Q: The target is an archaeal dCTP deaminase, with this sequence: MLDSLRTGEIKLEPSDLSSCLNPAGYDLRCSKTVVLKPKQYELVATLETVELGLNVAAFLHIRSSLAREGVIGSFAVVDPGFRGQLTLNIHNVSEKEITLKEGERIVQIVFHSLGSAAKKGYNGSYQNSKGIVSSRRNKQ

The starting minibinder is: GRTFRFNFSPGNEELMSLAFSVAADIIKKHPNLSEEKADEIVEKAFEGAEQGYSYEEIEEMLEKFLAQ

Predicted structure:
């Protein structure tokens, strides 16, 4: 890798530490405005590209304000060695239209240092994701 | 765009709440910090937490660092 991270290193770009850094992690922002009609499911990409070294994994948690409004999601673990924008599945389970604005904080990423580095980092279908990436479960 | 870069060493994850809290507060108080300085604030906050300093002690150390 031309720009290798150290095993415990993380990289977020573009970042806004003053707005997004929190005691337990960092709030990732919505890349584009999306309008969620009642009961609507959507895929949303993060504004940030996330890059994790081989000794770091991360978990995503919907912001409590959005959860209280009826926005839920099911987020995969961000594996060691992953690099890319994250594609988030979100679902408006409420009876009201909800707009997620470009640049709005939507999920908190929480980093975990692993006891030892993964021998081989993430090299799956979503590596180097840009924008929204749909399911590649059956891709050959 | 700005890049946030930070290195977690073994064991410093448990200090995250203290370090990120004080770093975030300092960064908010100094909105014109360069990207490099903001990253240094986070790193120094973890260094202080690793040394057993309190929130207030770390905050003071970071303010002195920025006053130079």
């Amino acid at each position: 890798m031309l720009d290798s991270l150290r095993t415990g290193e993380i990289k977020l770009e573009p970042s806004d530490l003053s707005s997004c850094l929190n005691p337990a992690g960092y709030d990732l922002r919505c890349s584009k405005t999306v309008v969620l009609k009642p009961k609507q499911y959507e895929l949303v990409a993060t504004l940030e590209t996330v890059e994790l070294g081989l000794n770091v994994a991360a978990f995503l948690h919907i912001r409590s304000s959005l959860a209280r409004e009826g926005v839920i999601g099911s987020f995969a673990v961000v594996d060691p060695g992953f690099r890319g924008q994250l594609t988030l599945n979100i679902h408006n389970v409420s009876e009201k239209e909800i707009t997620l604005k470009e640049g709005e904080r939507i999920v908190q990423i929480v980093f975990h240092s692993l006891g030892s580095a993964a021998k081989k980092g993430y090299n799956g279908s979503y590596q180097n994701s840009k924008g929204i990436v749909s399911s590649r479960r059956n891709k050959q | 765009g700005r890049t946030f870069r930070f290195n977690f060493s073994p064991g410093n994850e448990e200090l995250m709440s203290l370090a990120f809290s004080v770093a975030a507060d300092i960064i908010k108080k100094h909105p014109n910090l360069s990207e490099e300085k903001a990253d240094e604030i986070v790193e120094k906050a973890f260094e202080g937490a690793e040394q057993g300093y309190s929130y207030e002690e770390i905050e003071e150390m970071l303010e002195k660092f920025l006053a130079q």

All structures and binding effects here are predictions from modelled interfaces, not measurements.

What happens when the binder's Ile27, in its first helix, goes to Val?

A: The variant ranks level with the starting design. Ile27 rests against the target's Leu17 and Ser18, while the shorter Val reaches only Ser18. New contacts elsewhere may offset that loss. The starting design remains the best so far.

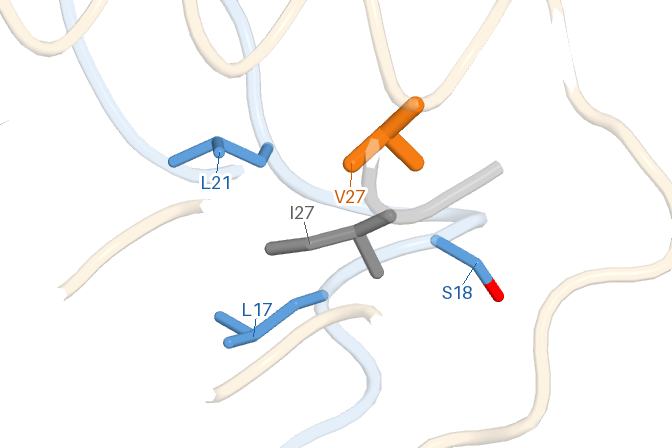
Ile27 to Val near the target's Leu17, Ser18 and Leu21, with the old side chain gray, the new one orange and target residues blue. In every panel, a dashed line is a polar contact in that particular model; the text follows the consensus of the predictions, so the two can differ.

Q: And the binder's Glu13 to Thr, in the same helix?

A: Predicted binding is essentially unchanged, so Glu stays. It hydrogen-bonds to the target's His112 and the backbone of Ser113, whereas Thr only grazes Ser113. Those bonds appear dispensable, perhaps because water can satisfy the same groups.

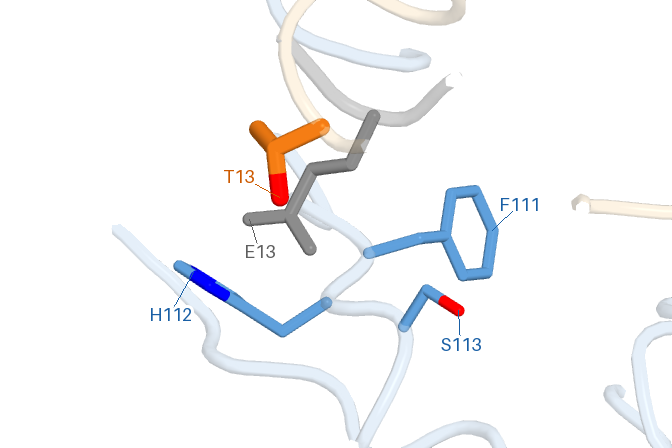
Glu13 to Thr beside the target's Phe111, His112 and Ser113.

Q: What about Asn7 to Ala in the first strand, with Ala23 to Gln in the first helix?

A: This variant comes out behind in the prediction and is dropped. Asn7 lies along the target's Arg6, Gly8 and Glu9, hydrogen-bonding to the Glu9 backbone, while Ala23 just brushes the target's Leu21. The variant cannot be placed reliably, and either replacement could be responsible.

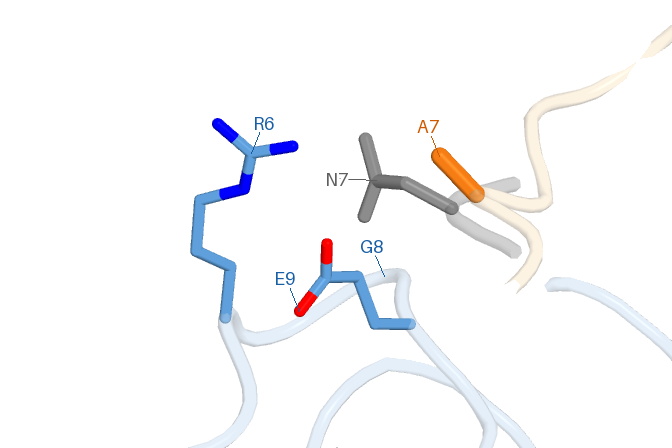
Asn7 to Ala near the target's Arg6, Gly8 and Glu9.

Q: How does Ser21 to Asp fare in the first helix?

A: It makes no real difference to the ranking and is not kept. Both side chains lean on the target's Pro23, so this spot seems to tolerate a negative charge.

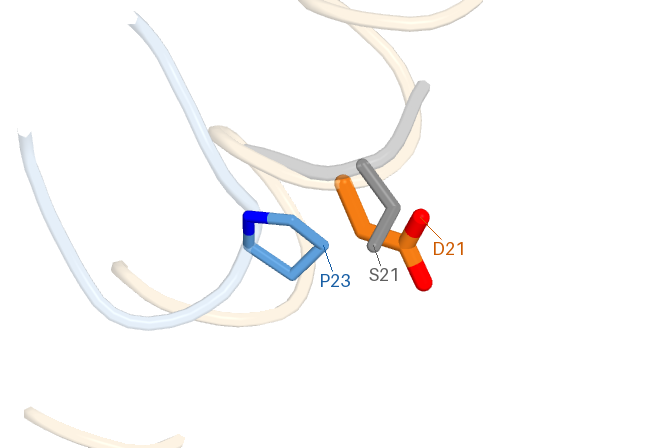
Ser21 to Asp next to the target's Pro23.

Q: And Pro10 to Lys, in the loop after the first strand?

A: The modelled interaction holds steady, and Pro stays. Either residue only skims the target's Ser113, so the added positive charge apparently finds no partner.

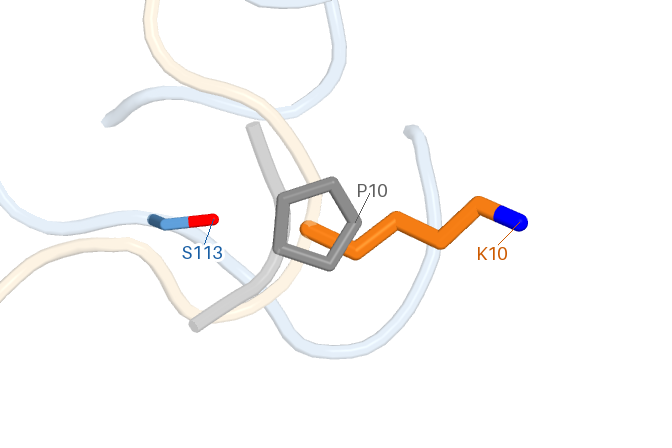
Pro10 to Lys near the target's Ser113.

Q: What comes of Arg5 to Phe, on the strand, together with Ala23 to Arg?

A: The pair is expected to give a weaker binder and is discarded. Arg5 forms a salt bridge with the target's Glu9, which Phe cannot do, and Arg23 adds bulk where Ala hardly meets the target. With no dependable model of this complex, the two effects cannot be separated.

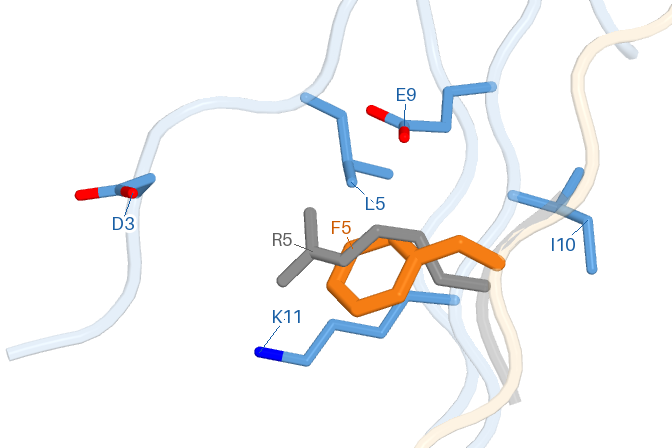
Arg5 to Phe among the target's Asp3, Leu5, Glu9, Ile10 and Lys11.

Q: What about Arg2 to Pro, near the N-terminus, with Met16 to Leu in the first helix?

A: This variant ranks higher and becomes the best design so far, so both replacements carry forward. Pro2 keeps the backbone hydrogen bond to the target's Ser15 and may stiffen the loop. Met16 touches the target's Ala24, whereas Leu lightly meets its Phe111 and Ser113. Contacts elsewhere come and go, and neither replacement can be credited alone.

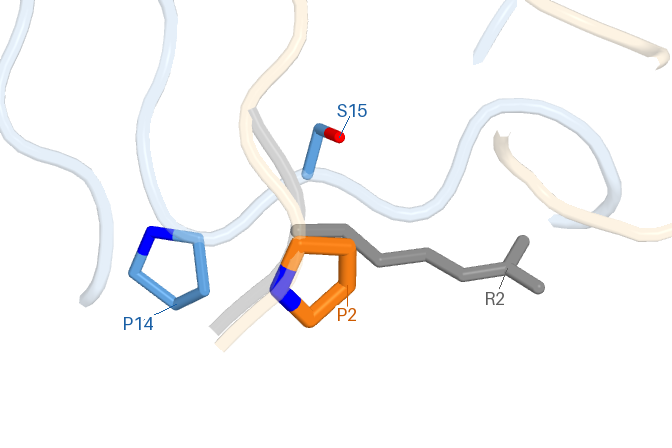
Arg2 to Pro beside the target's Pro14 and Ser15.

Q: On that design, what does Arg5 to Tyr do?

A: The prediction is about even, so Arg stays. Tyr trades the salt bridge with the target's Glu9 for a hydrogen bond and removes a positive charge near its Lys11. The loss and the relief may cancel.

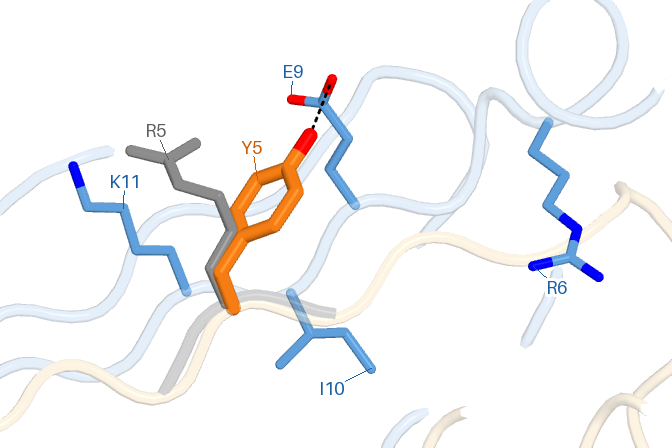
Arg5 to Tyr near the target's Arg6, Glu9, Ile10 and Lys11.

Q: And Arg5 to Tyr combined with its strand neighbor, Phe4 to Leu?

A: The modelled interaction gets weaker, and neither is kept. Since Tyr5 alone is neutral, Leu4 is the likelier cause. It retains Phe's backbone bonds and its contacts with the target's Leu12 and Leu17, even adding Tyr26, so lost contacts at this position do not explain the drop. The aromatic ring may simply fit better.

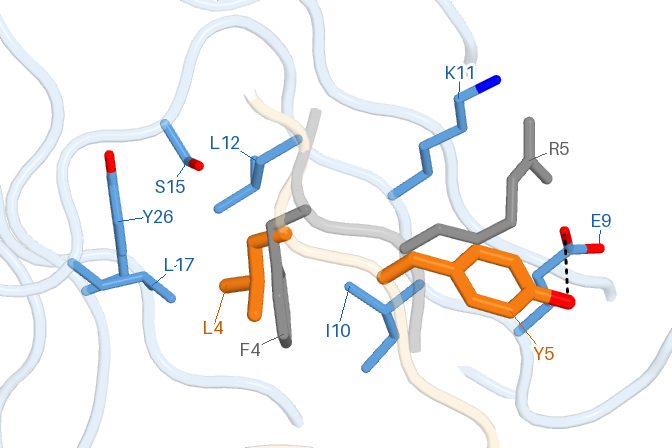
Phe4 to Leu and Arg5 to Tyr along the target's Glu9 to Leu12, Ser15, Leu17 and Tyr26.

Q: How about Glu13 to His, with Glu35 to Arg in the second helix?

A: The variant is predicted to bind more weakly and is set aside. His13 still touches the target's His112 but loses the hydrogen bond. Glu35 sits against the target's Asp16 and Leu17, hydrogen-bonding to Ser15 and the Leu17 backbone, while Arg only grazes Ser15. The earlier tolerance of Thr13 points to position 35, though it is not isolated here.

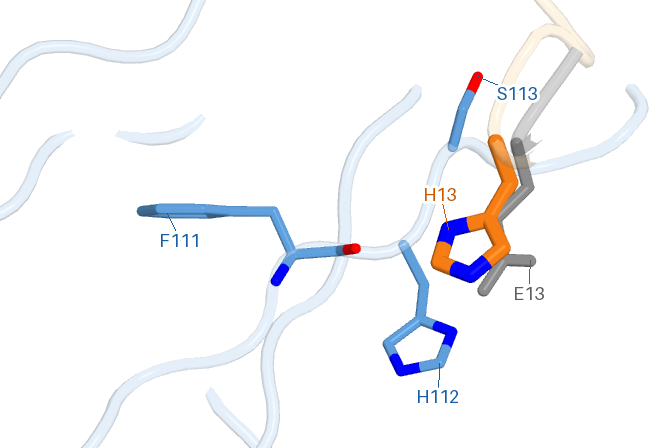
Glu13 to His beside the target's Phe111, His112 and Ser113.

Q: What follows from Phe6 to Asn, in the middle of the strand?

A: It ranks lower, so Phe stays. The backbone bond to the target's Ile10 disappears, as do those from the binder's Phe4 to the target's Leu12 and Ser15. Asn is polar and a poor strand former, which probably loosens the pairing between the chains.

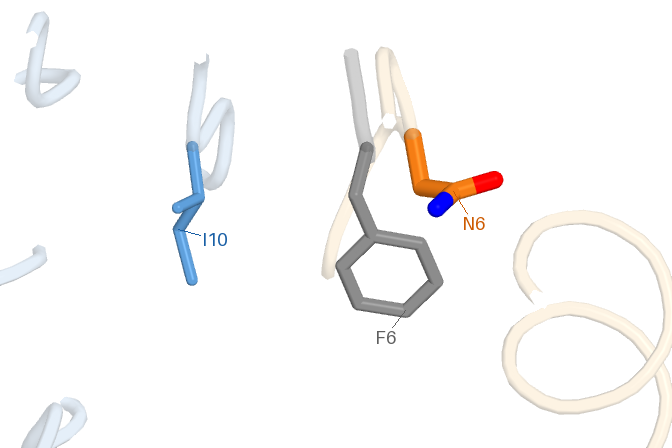
Phe6 to Asn next to the target's Ile10.

Q: And Glu35 to Ala?

A: That comes out behind in the prediction and is not adopted. Ala makes no lasting contact with the target. Glu's hydrogen bonds to the target's Ser15 and Leu17 backbone seem to outweigh any repulsion from nearby Asp16.

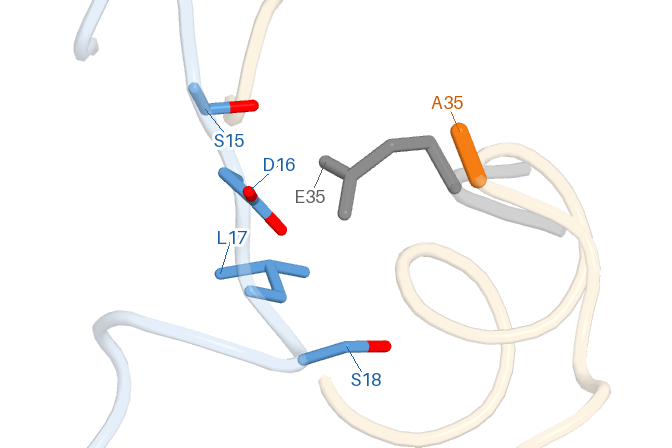
Glu35 to Ala near the target's Ser15, Asp16, Leu17 and Ser18.

Q: What about Phe8 to Gln, on the strand, with Ile27 to Met?

A: A weaker binder is expected, and both are dropped. Gln gains hydrogen bonds, including to the target's Asn55 and Ser113, but gives up Phe's contact with Ile10 and Val56. Met27 keeps the target's Leu17 and swaps Ser18 for Leu21. Lost hydrophobic burial at position 8 is a plausible cause, but Met may contribute.

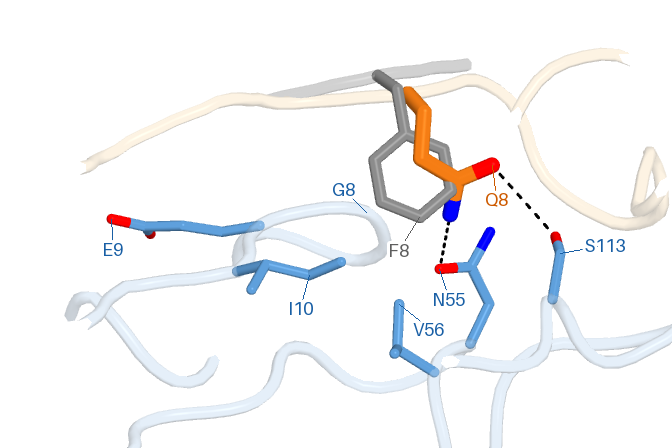
Phe8 to Gln among the target's Gly8, Glu9, Ile10, Asn55, Val56 and Ser113.

Q: How does Phe4 to Asp fare?

A: Predicted binding is much weaker, so Phe stays. No trustworthy placement emerges for this variant. Asp would put a charge where the ring meets the target's Leu12 and Leu17, likely a costly place to bury one.

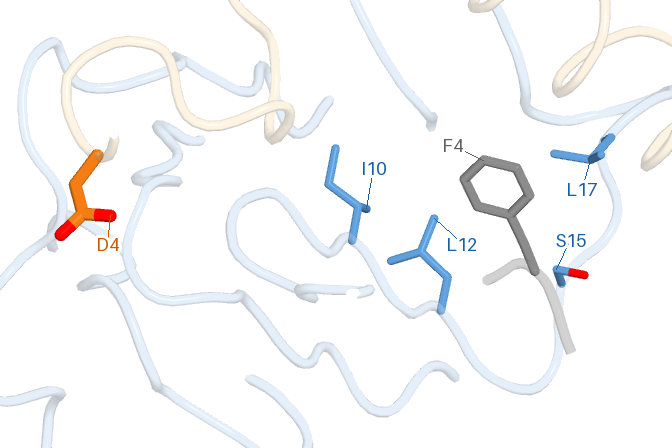
Phe4 to Asp, with the variant laid onto the earlier design's pose, near the target's Ile10, Leu12, Ser15 and Leu17.

Q: And Asp39 to Ile, in the second helix?

A: The variant is predicted to bind far more tightly and becomes the best design so far. Asp hardly reaches the target's Leu17, whereas Ile settles against it. Covering that leucine with a hydrophobic side chain instead of a charged one probably explains the gain. The binder's Asn7 also picks up hydrogen bonds to the target's Gly8 and Glu9 backbone.

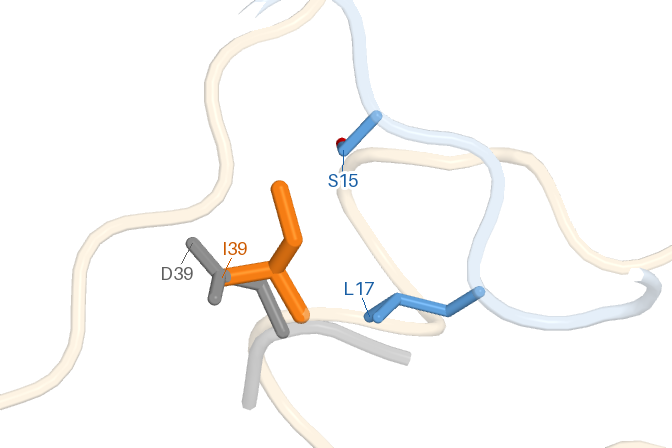
Asp39 to Ile beside the target's Ser15 and Leu17.

Q: With Ile39 in place, what do Phe4 to Lys and Pro10 to Tyr do?

A: They rank lower together and are discarded. The binder shifts on the target, and Lys4 loses Phe's backbone bonds to the target's Leu12 and Ser15, along with the Leu17 contact. Tyr10 meets the target's Gly8, where Pro meets Asn55. Another charge at position 4 is the natural suspect, though Tyr may share the blame.

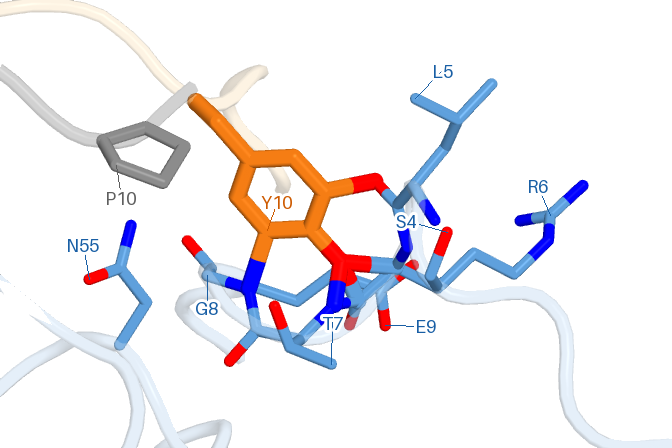
Pro10 to Tyr, with the old binder laid onto the new pose, near the target's Ser4 to Glu9 and Asn55.

Q: What about Phe6 to Val?

A: The modelled interaction gets stronger, making this the best design so far. Val keeps the backbone bond to the target's Ile10. The binder's Gly11 and Asn12 gain backbone bonds to the target's Leu114 and Ser113, respectively, while Asn7 loses its bonds. Unlike Asn, Val is hydrophobic and favors strands, and its smaller size may let the neighboring loop settle.

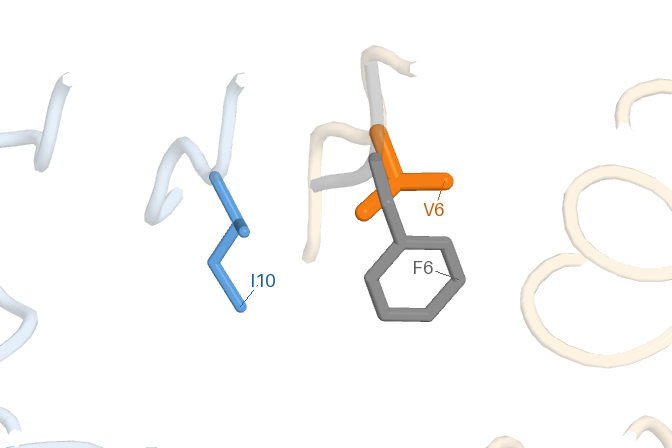
Phe6 to Val next to the target's Ile10.

Q: And Ala24 to Ser, in the first helix?

A: The ranking barely moves, so Ala stays. Both small side chains nestle against the target's Leu21, Asn22 and Pro23, and the hydroxyl adds no evident bond.

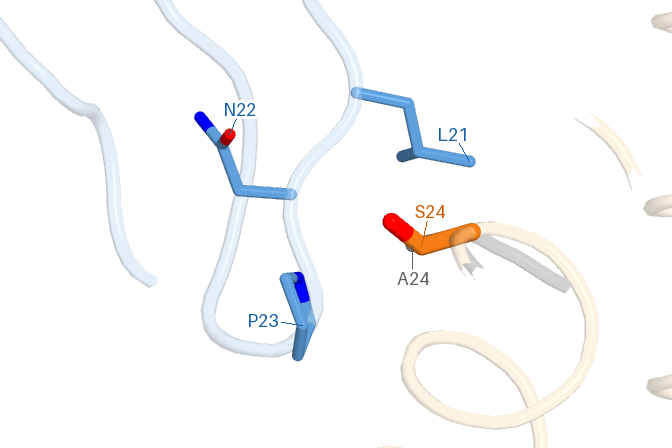
Ala24 to Ser against the target's Leu21, Asn22 and Pro23.

Q: Which design is best overall?

A: The one carrying Arg2 to Pro, Phe6 to Val, Met16 to Leu and Asp39 to Ile. It ranks far above the start, and its interface is predicted with confidence.

Its sequence is: GPTFRVNFSPGNEELLSLAFSVAADIIKKHPNLSEEKAIEIVEKAFEGAEQGYSYEEIEEMLEKFLAQ

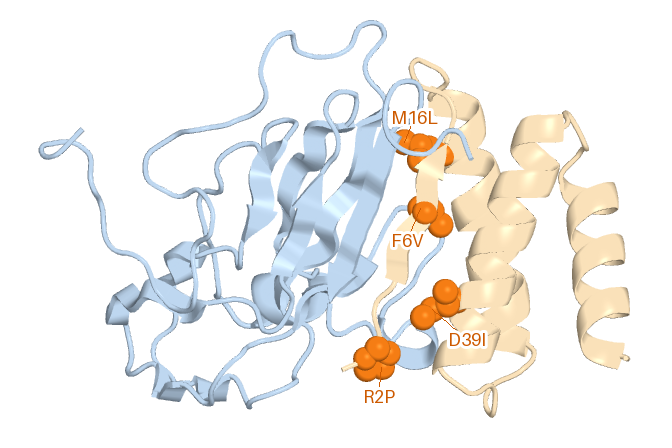
The whole final complex, with the target pale blue, the binder pale orange and side chains that differ from the start as orange spheres.

Q: What does this target want from a binder?

A: The predictions favor a strand that pairs backbone to backbone with the target's Gly8, Ile10 and Leu12. On that strand they prefer Phe at position 4, against the target's Leu12 and Leu17, and a compact hydrophobic Val at 6. Phe8, covering the target's Ile10 and Val56, looks worth keeping, though its replacement is never seen alone.

From the second helix, they favor hydrophobic Ile39 on the target's Leu17, the largest single gain, and Glu35 hydrogen-bonding to the target's Ser15 and Leu17 backbone. The first helix adds hydrophobic contact, with Leu16 and Phe20 on the target's Phe111 and Ile27 on its Leu17. Binder positions 5, 10, 13, 21, 24 and 27 each tolerate a replacement.

The predictions argue against charge at positions 4 and 39, Asn at 6, and giving up Glu35. Replacements at 23 remain doubtful, since both come paired with other changes in variants that rank lower.